# Reading an antibody interface on a DNA repair protein

The surface covered by this antibody Fv ran across several short helices and their connecting loops, mixing aromatic and greasy patches with exposed polar side chains. It belonged to a bacterial protein containing a methylated-DNA-[protein]-cysteine S-methyltransferase DNA binding domain. Nothing was tested at the bench: the structures and all effects on binding were a model's predictions.

The target: MDDFYSRIYALVAAIPPGKVATYGQIAELAGKPRGARAVGWAMHSTPRALHLPCHRVVNRSGTLAPTGVFDAPEVQRAMLEAEGVGFLPDGRIDLARHLWERGPAQQEGPGAPAVES

The starting design: VH: DVQLQESGPSLVKPSQTLSLTCSVTGDSISFGYWSWIRKFPGNRLEYMGYVILFGDTYYNPSLKSRISITRDTSKNQYYLDLNSVTTEDTATYYCANLKKGYWGQGTLVTVSA VL: DIVLTQSPATLSVTPGNSVSLSCRASQSVGMKFHWYQQKSHESPRLLIKYIRFRASGIPSRFSGSGSGTDFTLSINSVETEDFGMYFCQQSYDDPVTFGGGTKLEIK

In silico complex, binder last:
Amino acid sequence: MDDFYSRIYALVAAIPPGKVATYGQIAELAGKPRGARAVGWAMHSTPRALHLPCHRVVNRSGTLAPTGVFDAPEVQRAMLEAEGVGFLPDGRIDLARHLWERGPAQQEGPGAPAVES
Amino acid sequence: DVQLQESGPSLVKPSQTLSLTCSVTGDSISFGYWSWIRKFPGNRLEYMGYVILFGDTYYNPSLKSRISITRDTSKNQYYLDLNSVTTEDTATYYCANLKKGYWGQGTLVTVSA
Amino acid sequence: DIVLTQSPATLSVTPGNSVSLSCRASQSVGMKFHWYQQKSHESPRLLIKYIRFRASGIPSRFSGSGSGTDFTLSINSVETEDFGMYFCQQSYDDPVTFGGGTKLEIK
């Protein structure tokens, strides 16, 4: 397993239920800020024994990808709703409430949320 | 249209290695779980293992010492080798990607002296 | 390994009647629970994914329900093409496991 992909898996495993992270956020935290596509590829090939919550990794707009990590957006939505994730009337994830705030804010300036993709 | 097609011998002698090929058209094997599954006489299904990104594998512990799954992404094929077979390995062997709902048609392999 | 126990082993039904097939998991599998149909000399066909979502092309007479460890496949108004084997499957943990199957046969 590639060192970058190992970091991706560790970060994804740390996303708590009821929260989501963007592909870009995971890529940046794993050390390759432009690696969002590689995060997407990794979510299709995770070791099953890790029990990774891949459904908690989403795009930065909060829309469910038609061909993303899961075969069907309605399945991803159902998994997120079962964990208490709310959705806006237009069907997007309520990122204001559910975006994961990763770690202490040592790299954050005042008011800098962890929404970078 | 995605198609998975098993190929290989239909008869293997005990103690030999059973070797099968899955040829995939219509999708790339570079990503996802590319699996081998077998169905025994009596309709019991057994998940044998998979190959994923970078050629990493998982093998069912019941088969770990005897099984190898490999791939060749340039041919879009992946392979099963099952060593030291016995008559208890007689089954219909499927290649599959369960998450995407892809199954091969299956190939019956009989292990007989 | 997560053991999936299906009941009944055989279910005889007259076409037009409705049936329910049961599958119990030895531990919770979350939503990672699926149903397959397999007719004679065919590959397994995905019917229901993630407890309750019908796979593409599956008629609405098939539905799934349950949670945790107890799951049900329902077939409303069984048709003659529905006879065959039905397997439950979990994808929560490796190895992926299947139930022992329920044979649906004409009465």
């Amino acid at each position: 397993m590639d060192d970058f992909y190992s970091r991706i898996y560790a970060l994804v495993a740390a996303i708590p239920p009821g929260k989501v992270a963007t592909y870009g956020q995971i890529a940046e935290l794993a050390g390759k800020p432009r690696g969002a596509r590689a995060v997407g590829w990794a979510m299709h090939s995770t070791p099953r024994a890790l029990h990774l919550p891949c459904h908690r990794v989403v795009n930065r707009s909060g829309t469910l990808a038609p061909t993303g990590v899961f075969d069907a957006p309605e399945v991803q939505r159902a998994m997120l709703e079962a964990e208490g994730v709310g959705f806006l009337p237009d069907g997007r994830i309520d990122l204001a409430r559910h975006l994961w705030e990763r770690g202490p804010a040592q790299q954050e300036g005042p008011g800098a949320p962890a929404v970078e993709s | 249209d995605v198609q998975l097609q098993e190929s290989g011998p239909s008869l293997v002698k005990p103690s030999q290695t059973l070797s099968l090929t899955c040829s995939v058209t219509g999708d790339s094997i570079s990503f996802g779980y590319w699996s081998w599954i077998r169905k025994f006489p009596g309709n019991r299904l057994e998940y044998m293992g998979y190959v994923i990104l970078f050629g990493d594998t998982y093998y069912n512990p019941s088969l770990k010492s005897r099984i190898s799954i490999t791939r060749d992404t340039s041919k879009n094929q992946y392979y099963l080798d099952l060593n030291s077979v016995t008559t208890e390995d007689t089954a219909t062997y499927y290649c599959a990607n369960l998450k995407k709902g892809y199954w091969g048609q299956g190939t019956l392999v009989t292990v007989s002296a | 390994d997560i053991v999936l126990t299906q009941s009944p082993a055989t279910l005889s039904v007259t076409p037009g009647n409705s049936v329910s097939l049961s599958c119990r998991a030895s531990q919770s599998v979350g939503m990672k629970f699926h149903w397959y149909q397999q007719k004679s000399h065919e590959s397994p066909r995905l019917l229901i994914k993630y407890i309750r979502f019908r796979a593409s092309g599956i008629p609405s007479r098939f539905s799934g329900s349950g949670s945790g460890t107890d799951f049900t496949l329902s077939i409303n108004s069984v048709e003659t093409e529905d006879f065959g084997m039905y397997f439950c499957q979990q994808s929560y943990d490796d190895p992926v496991t299947f139930g022992g199957g329920t044979k649906l046969e004409i009465k």

Residues marked VH or VL belonged to the antibody, numbered sequentially along each chain, and all others to the target. Each candidate was built on the running best and compared with it.

## 1. VH 52, VL 52 and VL 96

The first candidate put tyrosine in place of VH Ile52, lysine in place of VL Arg52 and glycine in place of VL Val96. The old residues had rested on Ser45, grazed Ala78 and leaned against Arg48, respectively.

Together, the edits were predicted to weaken binding greatly. The tyrosine reached Ser45 and Pro47, but neither VL position kept a steady contact, and VH Gly32 lost its backbone hydrogen bond with His44. Removing the valine's support for Arg48 may have contributed.

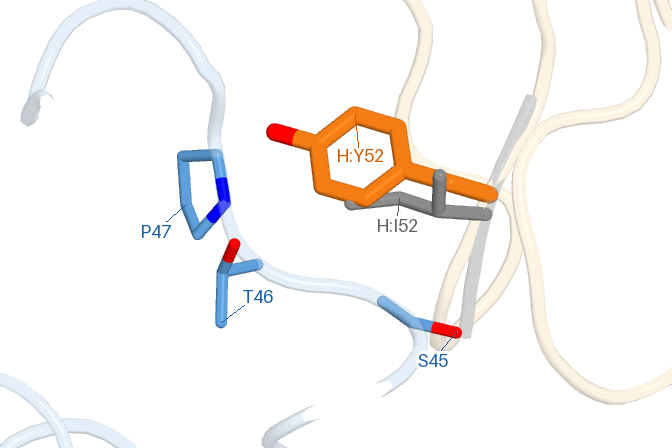
Tyrosine in place of VH Ile52 near Ser45, Thr46 and Pro47, with the old side chain gray, the new one orange and target residues blue. In every panel, a dashed line is a polar contact in that particular model; the discussion ignores those that don't recur across predictions.

## 2. VH 33

Next came glutamine in place of VH Tyr33, a CDR-H1 residue that had lain against Ser45, Thr46 and Arg48 and made two hydrogen bonds to Thr46.

This candidate came out ahead in the prediction and became the running best. Glutamine kept the bond to the Thr46 backbone and added one to Arg48, although the backbone bond between VH Gly32 and His44 disappeared. An amide, which both donates and accepts hydrogen bonds, plausibly suited this polar loop.

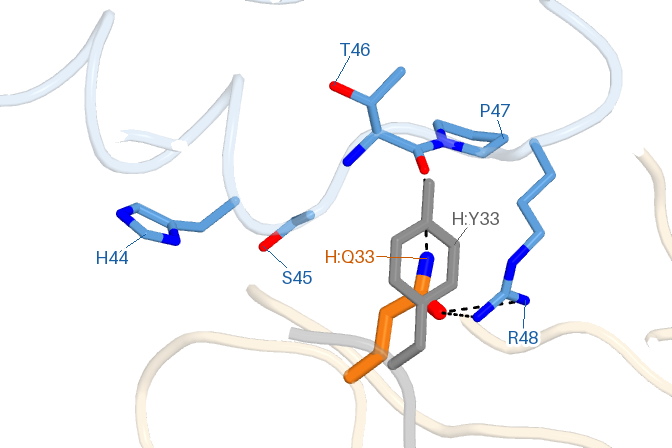
Glutamine in place of VH Tyr33, beside the stretch from His44 to Arg48.

## 3. VH 31, 52 and 56

Three edits followed: tyrosine in place of VH Phe31, threonine in place of VH Ile52 and glutamine in place of VH Asp56. The phenylalanine had sat on Trp41 and the isoleucine on Ser45, while the aspartate had only brushed Met1.

The modelled interface improved, and all three were carried forward. Tyrosine covered both Trp41 and His44, threonine stayed on Ser45, and glutamine skimmed Tyr9 and Ser45. VH Leu53 and VH Phe54 slipped off Tyr5. More polar partners may have suited His44 and Ser45, though no single edit could claim the gain.

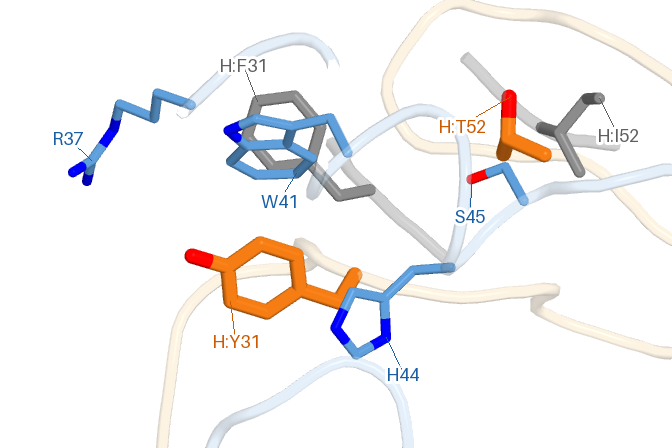
Tyrosine in place of VH Phe31 and threonine in place of VH Ile52, with Trp41, His44 and Ser45.

## 4. VL 93

In CDR-L3, glutamine went in place of VL Asp93, which had nestled against His51.

The edit was computed to be unfavorable. Glutamine only grazed Arg48 and His51, and VL Asp94 lost its hydrogen bond to the Arg48 backbone. A short, negative side chain probably fitted better beside the histidine and arginine.

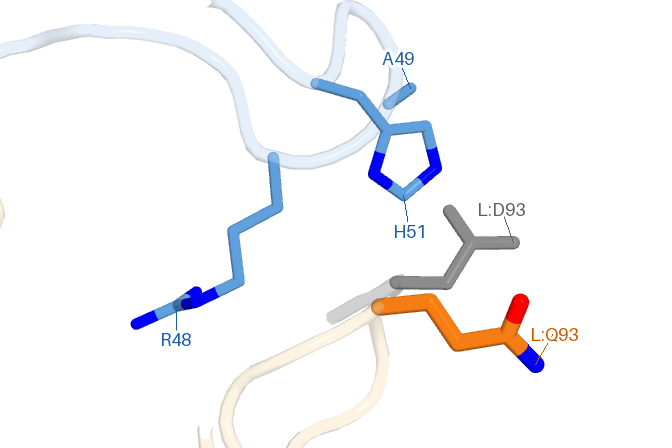
Glutamine in place of VL Asp93, near Arg48, Ala49 and His51.

## 5. VH 30 and VL 91

This candidate had leucine in place of VH Ser30, which had no steady contact, and arginine in place of VL Ser91, which had lightly touched Arg48.

It fell behind in the prediction. Neither new side chain added a contact, and VH Tyr31 and VH Thr52 let go of His44 and Ser45, despite renewed packing on Tyr5. A positive charge beside Arg48 was one plausible cost.

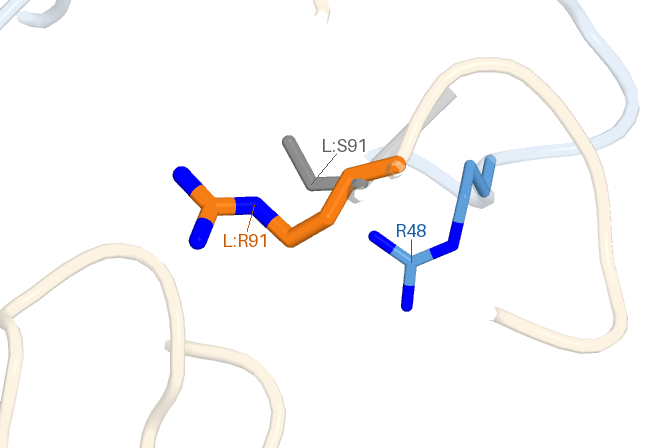
Arginine in place of VL Ser91, next to Arg48.

## 6. VH 31 and 53

Lysine went in place of VH Tyr31, the partner of Trp41 and His44, and valine in place of VH Leu53, by then without a steady contact.

Predicted binding hardly changed, and the running best stood. Lysine kept only Trp41, presumably through its hydrocarbon stem, and valine found no partner. VL Asp94 lost its bond to the Arg48 backbone here too, suggesting that this bond was dispensable.

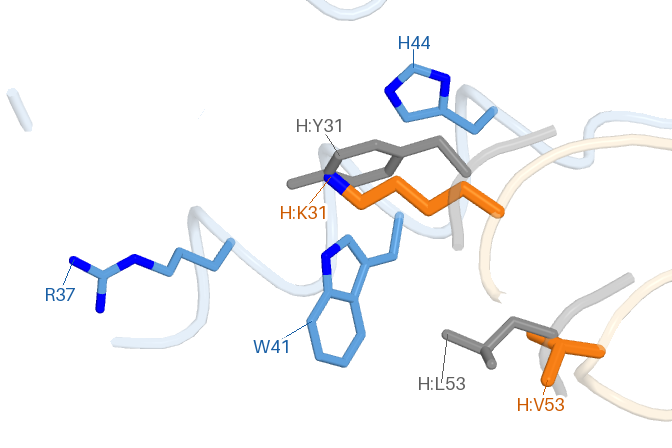
Lysine in place of VH Tyr31 and valine in place of VH Leu53, with Arg37, Trp41 and His44.

## 7. VL 52 and 53

CDR-L2 received isoleucine in place of VL Arg52, at the fringe of Ala78, and tyrosine in place of VL Phe53, which had covered Glu74, Val75 and Ala78 on one helix.

The modelled interface deteriorated. Tyrosine held Glu74 and Val75, but neither new residue reached Ala78. The added hydroxyl may have suited this partly greasy patch poorly, or the arginine may have been missed.

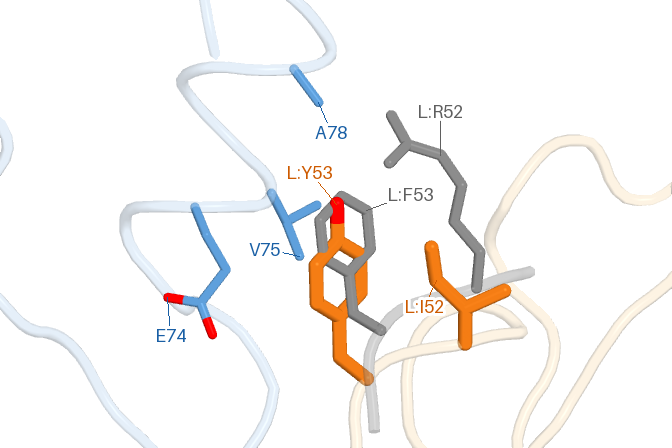
Isoleucine in place of VL Arg52 and tyrosine in place of VL Phe53, beside Glu74, Val75 and Ala78.

## 8. VH 31

A lone edit put serine in place of VH Tyr31, removing the ring that lay against Trp41 and His44.

The prediction was essentially level, so tyrosine stayed. Serine still touched both residues, and the VH Gly32 backbone formed a hydrogen bond to Ser45. This position apparently did not need a ring.

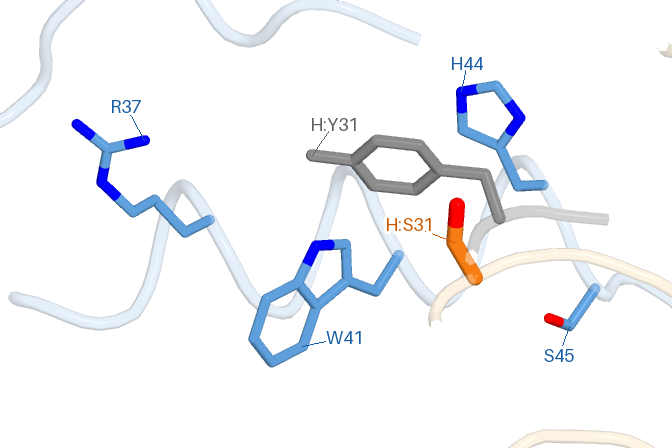
Serine in place of VH Tyr31, with Trp41, His44 and Ser45.

## 9. VH 31 and VL 93

Here arginine stood in place of VH Tyr31, over Trp41 and His44, and threonine in place of VL Asp93, beside His51.

The pair was predicted to weaken binding. Arginine retained only Trp41, while threonine made glancing contacts with Arg48, Ala49 and His51. Since lysine had been tolerated at VH 31, losing the aspartate seemed the likelier cause.

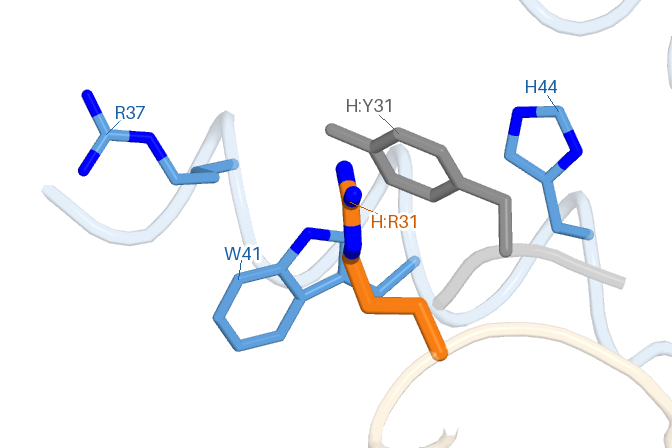
Arginine in place of VH Tyr31, near Arg37, Trp41 and His44.

## 10. VH 31, VH 32 and VL 93

Threonine again went in place of VL Asp93, the neighbor of His51. With it came histidine in place of VH Tyr31, on Trp41 and His44, and aspartate in place of VH Gly32, which had skimmed His44 and Ser45.

This combination was computed to be unfavorable. Histidine kept Trp41 alone, the other two made only faint contacts, and VH Gln33 lost both hydrogen bonds. A side chain at VH 32 may have displaced the loop, adding to the cost at VL 93.

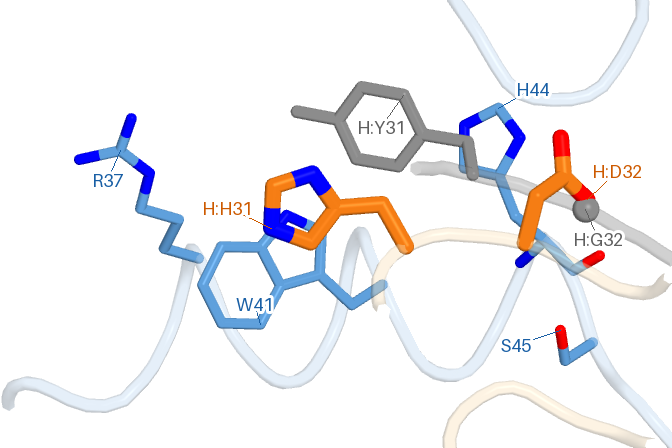
Histidine in place of VH Tyr31 and aspartate in place of VH Gly32, with Trp41, His44 and Ser45.

## 11. VL 94

Leucine went in place of VL Asp94, which had lain along Arg48, forming a salt bridge with its side chain and a hydrogen bond to its backbone.

The candidate came out far behind, and the prediction could not place the antibody reliably. There were therefore no new contacts to read. Leucine resembles aspartate in shape but has no charge, so the lost salt bridge was the likely reason.

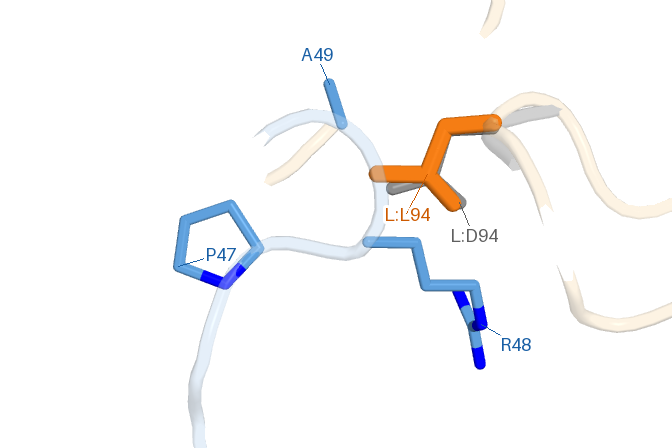
Leucine in place of VL Asp94, overlaid on the earlier design's pose near Pro47, Arg48 and Ala49.

## 12. VH 52, VL 53 and VL 94

This candidate combined serine in place of VH Thr52, threonine in place of VL Phe53 and proline in place of VL Asp94. The originals had engaged Ser45, the helix around Val75, and Arg48, respectively.

A large loss of binding was predicted, with no trustworthy arrangement of the complex. Removing the aspartate could have been enough, though the missing aromatic ring may also have mattered.

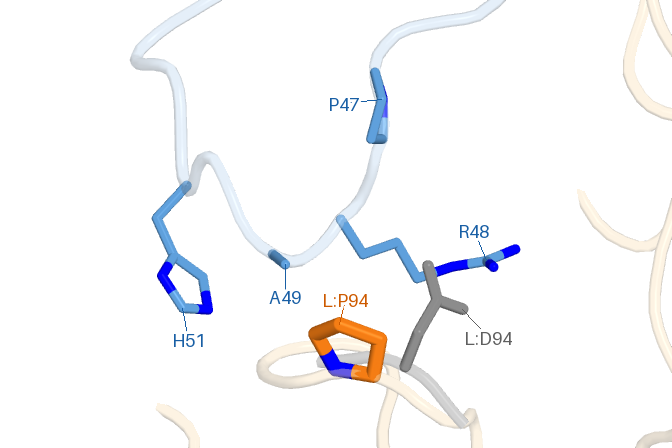
Proline in place of VL Asp94, superimposed on the earlier design's pose near Arg48 and His51.

## 13. VH 50, VL 91 and VL 94

Three edits surrounded Arg48: aspartate in place of VH Tyr50, tyrosine in place of VL Ser91 and asparagine in place of VL Asp94. The first two positions had only brushed the arginine, while the third had supplied the salt bridge.

The modelled interface deteriorated sharply. Yet asparagine hydrogen-bonded to Arg48, the new aspartate formed its own salt bridge there, and tyrosine still grazed it. Charge delivered from another position apparently could not offset the other changes.

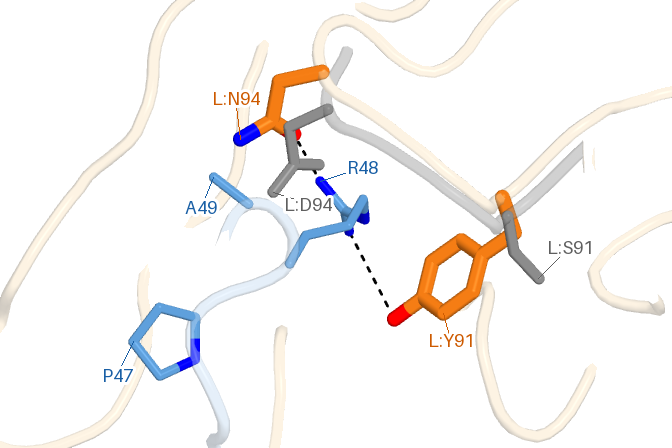
Asparagine in place of VL Asp94 and tyrosine in place of VL Ser91, with Pro47, Arg48 and Ala49.

## 14. VL 92

Threonine went in place of VL Tyr92, which had pressed against His51 and hydrogen-bonded to it through the backbone.

This single edit was computed to be strongly unfavorable. Threonine barely reached Arg48 and His51, and a new bond from VL Asp93 to His51 did not compensate. The broad ring probably both covered the histidine and positioned the backbone.

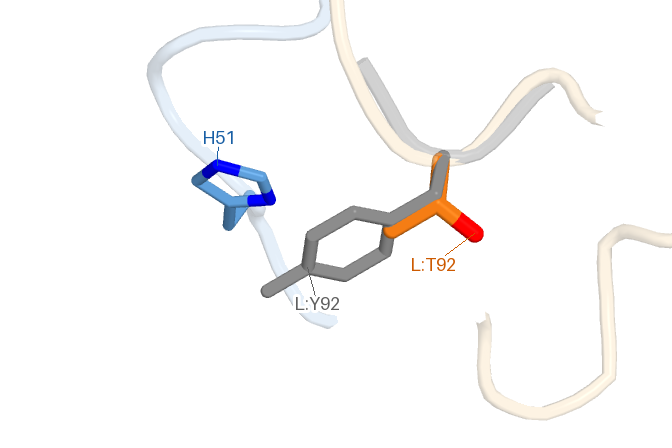
Threonine in place of VL Tyr92, beside His51.

## 15. VH 31 and VL 93

Glycine went in place of VH Tyr31, the contact for Trp41 and His44, and glutamate in place of VL Asp93, the contact for His51.

The prediction put this candidate behind. Glycine had no steady partner, and glutamate merely brushed Arg48 and His51. Keeping the charge had not preserved the packing, hinting that length mattered at VL 93, although the glycine could also have explained the decline.

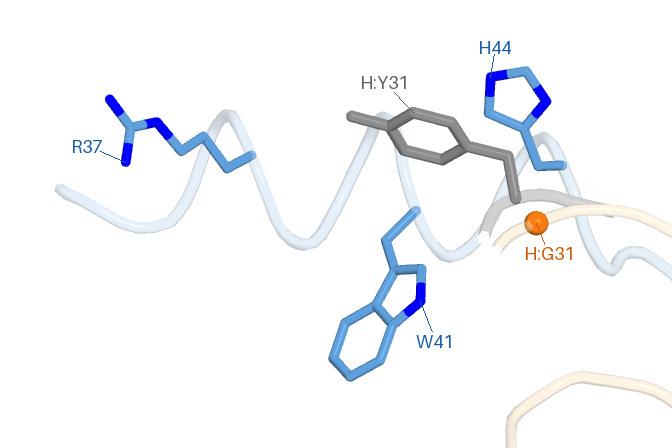
Glycine in place of VH Tyr31, with Arg37, Trp41 and His44.

## 16. VH 32 and 50

Asparagine went in place of VH Gly32, which had lightly touched His44 and Ser45, and isoleucine in place of VH Tyr50, which had skirted Ser45, Pro47 and Arg48.

These edits were predicted to weaken binding. Neither new residue held a contact, and VH Gln33 lost both hydrogen bonds, even as VH Leu53 and VH Phe54 found new partners. The same bonds had vanished with aspartate at VH 32, suggesting that the loop needed glycine's compactness or flexibility.

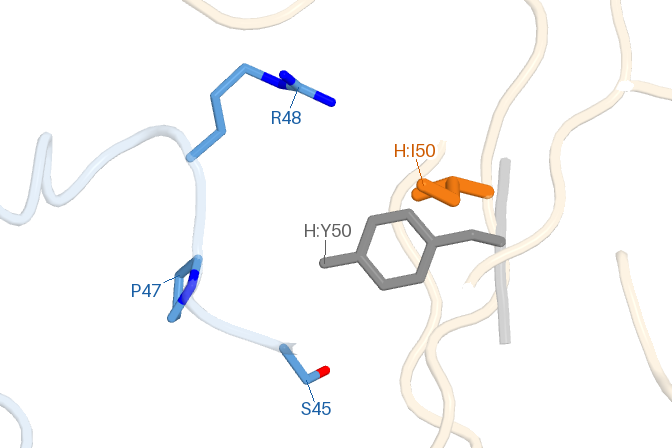
Isoleucine in place of VH Tyr50, near Ser45, Pro47 and Arg48.

## 17. VH 33 and 99

Tyrosine returned in place of VH Gln33, which had bonded to Thr46 and Arg48. Alongside it came proline in place of VH Lys99, a CDR-H3 residue loosely touching Met43, His44, Val69 and Asp71.

The pair was predicted to strengthen binding and became the running best. Tyrosine recovered its packing and both bonds to Thr46, proline grazed Arg48, and VH Gly32 and VH Thr52 each bonded to Ser45. Because glutamine had earlier beaten tyrosine, the preference may have depended on the neighbors, or the proline may have supplied the gain.

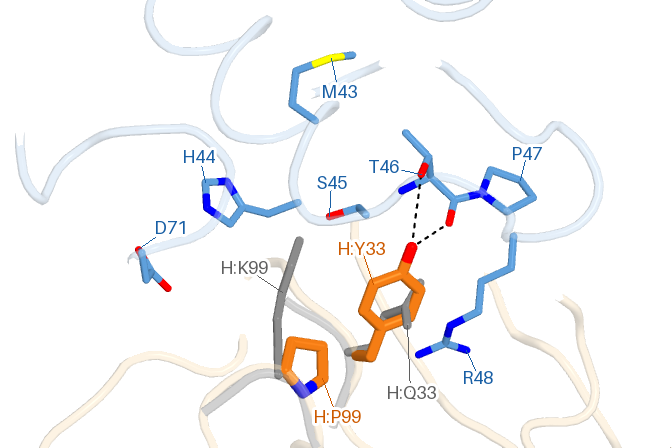
Tyrosine in place of VH Gln33 and proline in place of VH Lys99, with Met43 through Arg48 and Asp71.

## 18. VH 52

Isoleucine returned in place of VH Thr52, which now both touched Ser45 and hydrogen-bonded to it.

The reversal was computed to be unfavorable. Isoleucine lay against Ser45 and Pro47 but had no hydroxyl to offer, suggesting that the hydrogen bond was worth more than extra greasy contact.

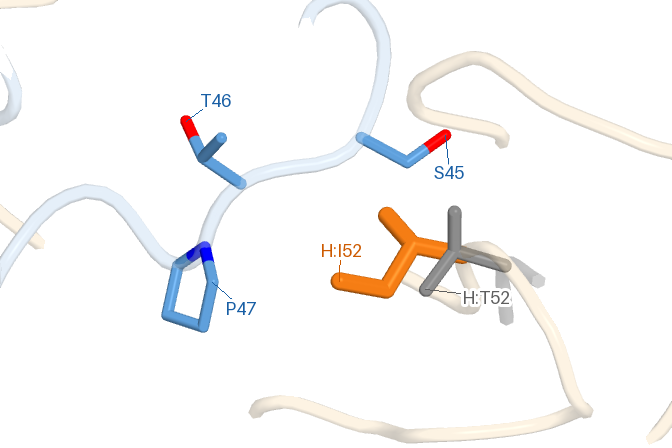
Isoleucine in place of VH Thr52, beside Ser45, Thr46 and Pro47.

## What the target wanted

Candidate 17 was the overall best, far ahead of the start in the prediction and with a confidently modelled interface. It retained four edits: VH Tyr31, VH Thr52, VH Gln56 and VH Pro99.

The final design: VH: DVQLQESGPSLVKPSQTLSLTCSVTGDSISYGYWSWIRKFPGNRLEYMGYVTLFGQTYYNPSLKSRISITRDTSKNQYYLDLNSVTTEDTATYYCANLPKGYWGQGTLVTVSA VL: DIVLTQSPATLSVTPGNSVSLSCRASQSVGMKFHWYQQKSHESPRLLIKYIRFRASGIPSRFSGSGSGTDFTLSINSVETEDFGMYFCQQSYDDPVTFGGGTKLEIK

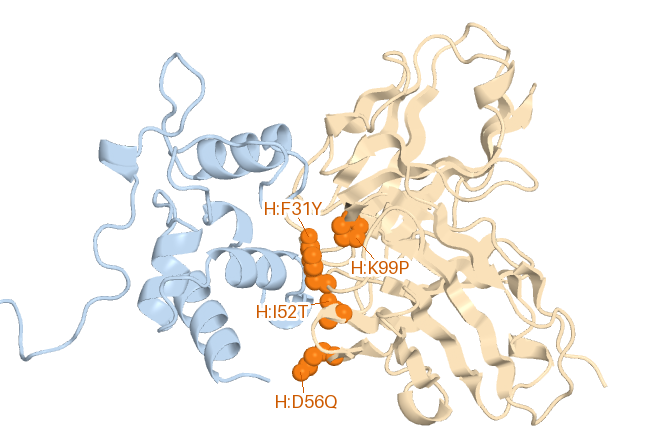
The final complex, with the target pale blue, the binder pale orange and side chains differing from the start as orange spheres.

Above all, the predictions favored aspartate at VL 94 to pair with Arg48 and tyrosine at VL 92 to cover His51, with a short aspartate between them. Along Ser45 and Thr46, they favored threonine's hydroxyl at VH 52, a hydrogen-bonding tyrosine or glutamine at VH 33 and, less certainly, glycine at VH 32. VH 31 tolerated varied side chains against Trp41. VL Met31, VL Tyr50 and VL Phe53 covered the helix bearing Val75 and Met79, and VH Lys100 paired with Asp71, though none was tested alone.

The predictions argued against neutralizing VL Asp94, shrinking VL Tyr92, replacing VL Asp93 or putting a larger, greasy residue at VH 52. On evidence from combined edits only, they also discouraged a side chain at VH 32 and a positive charge at VL 91, beside Arg48.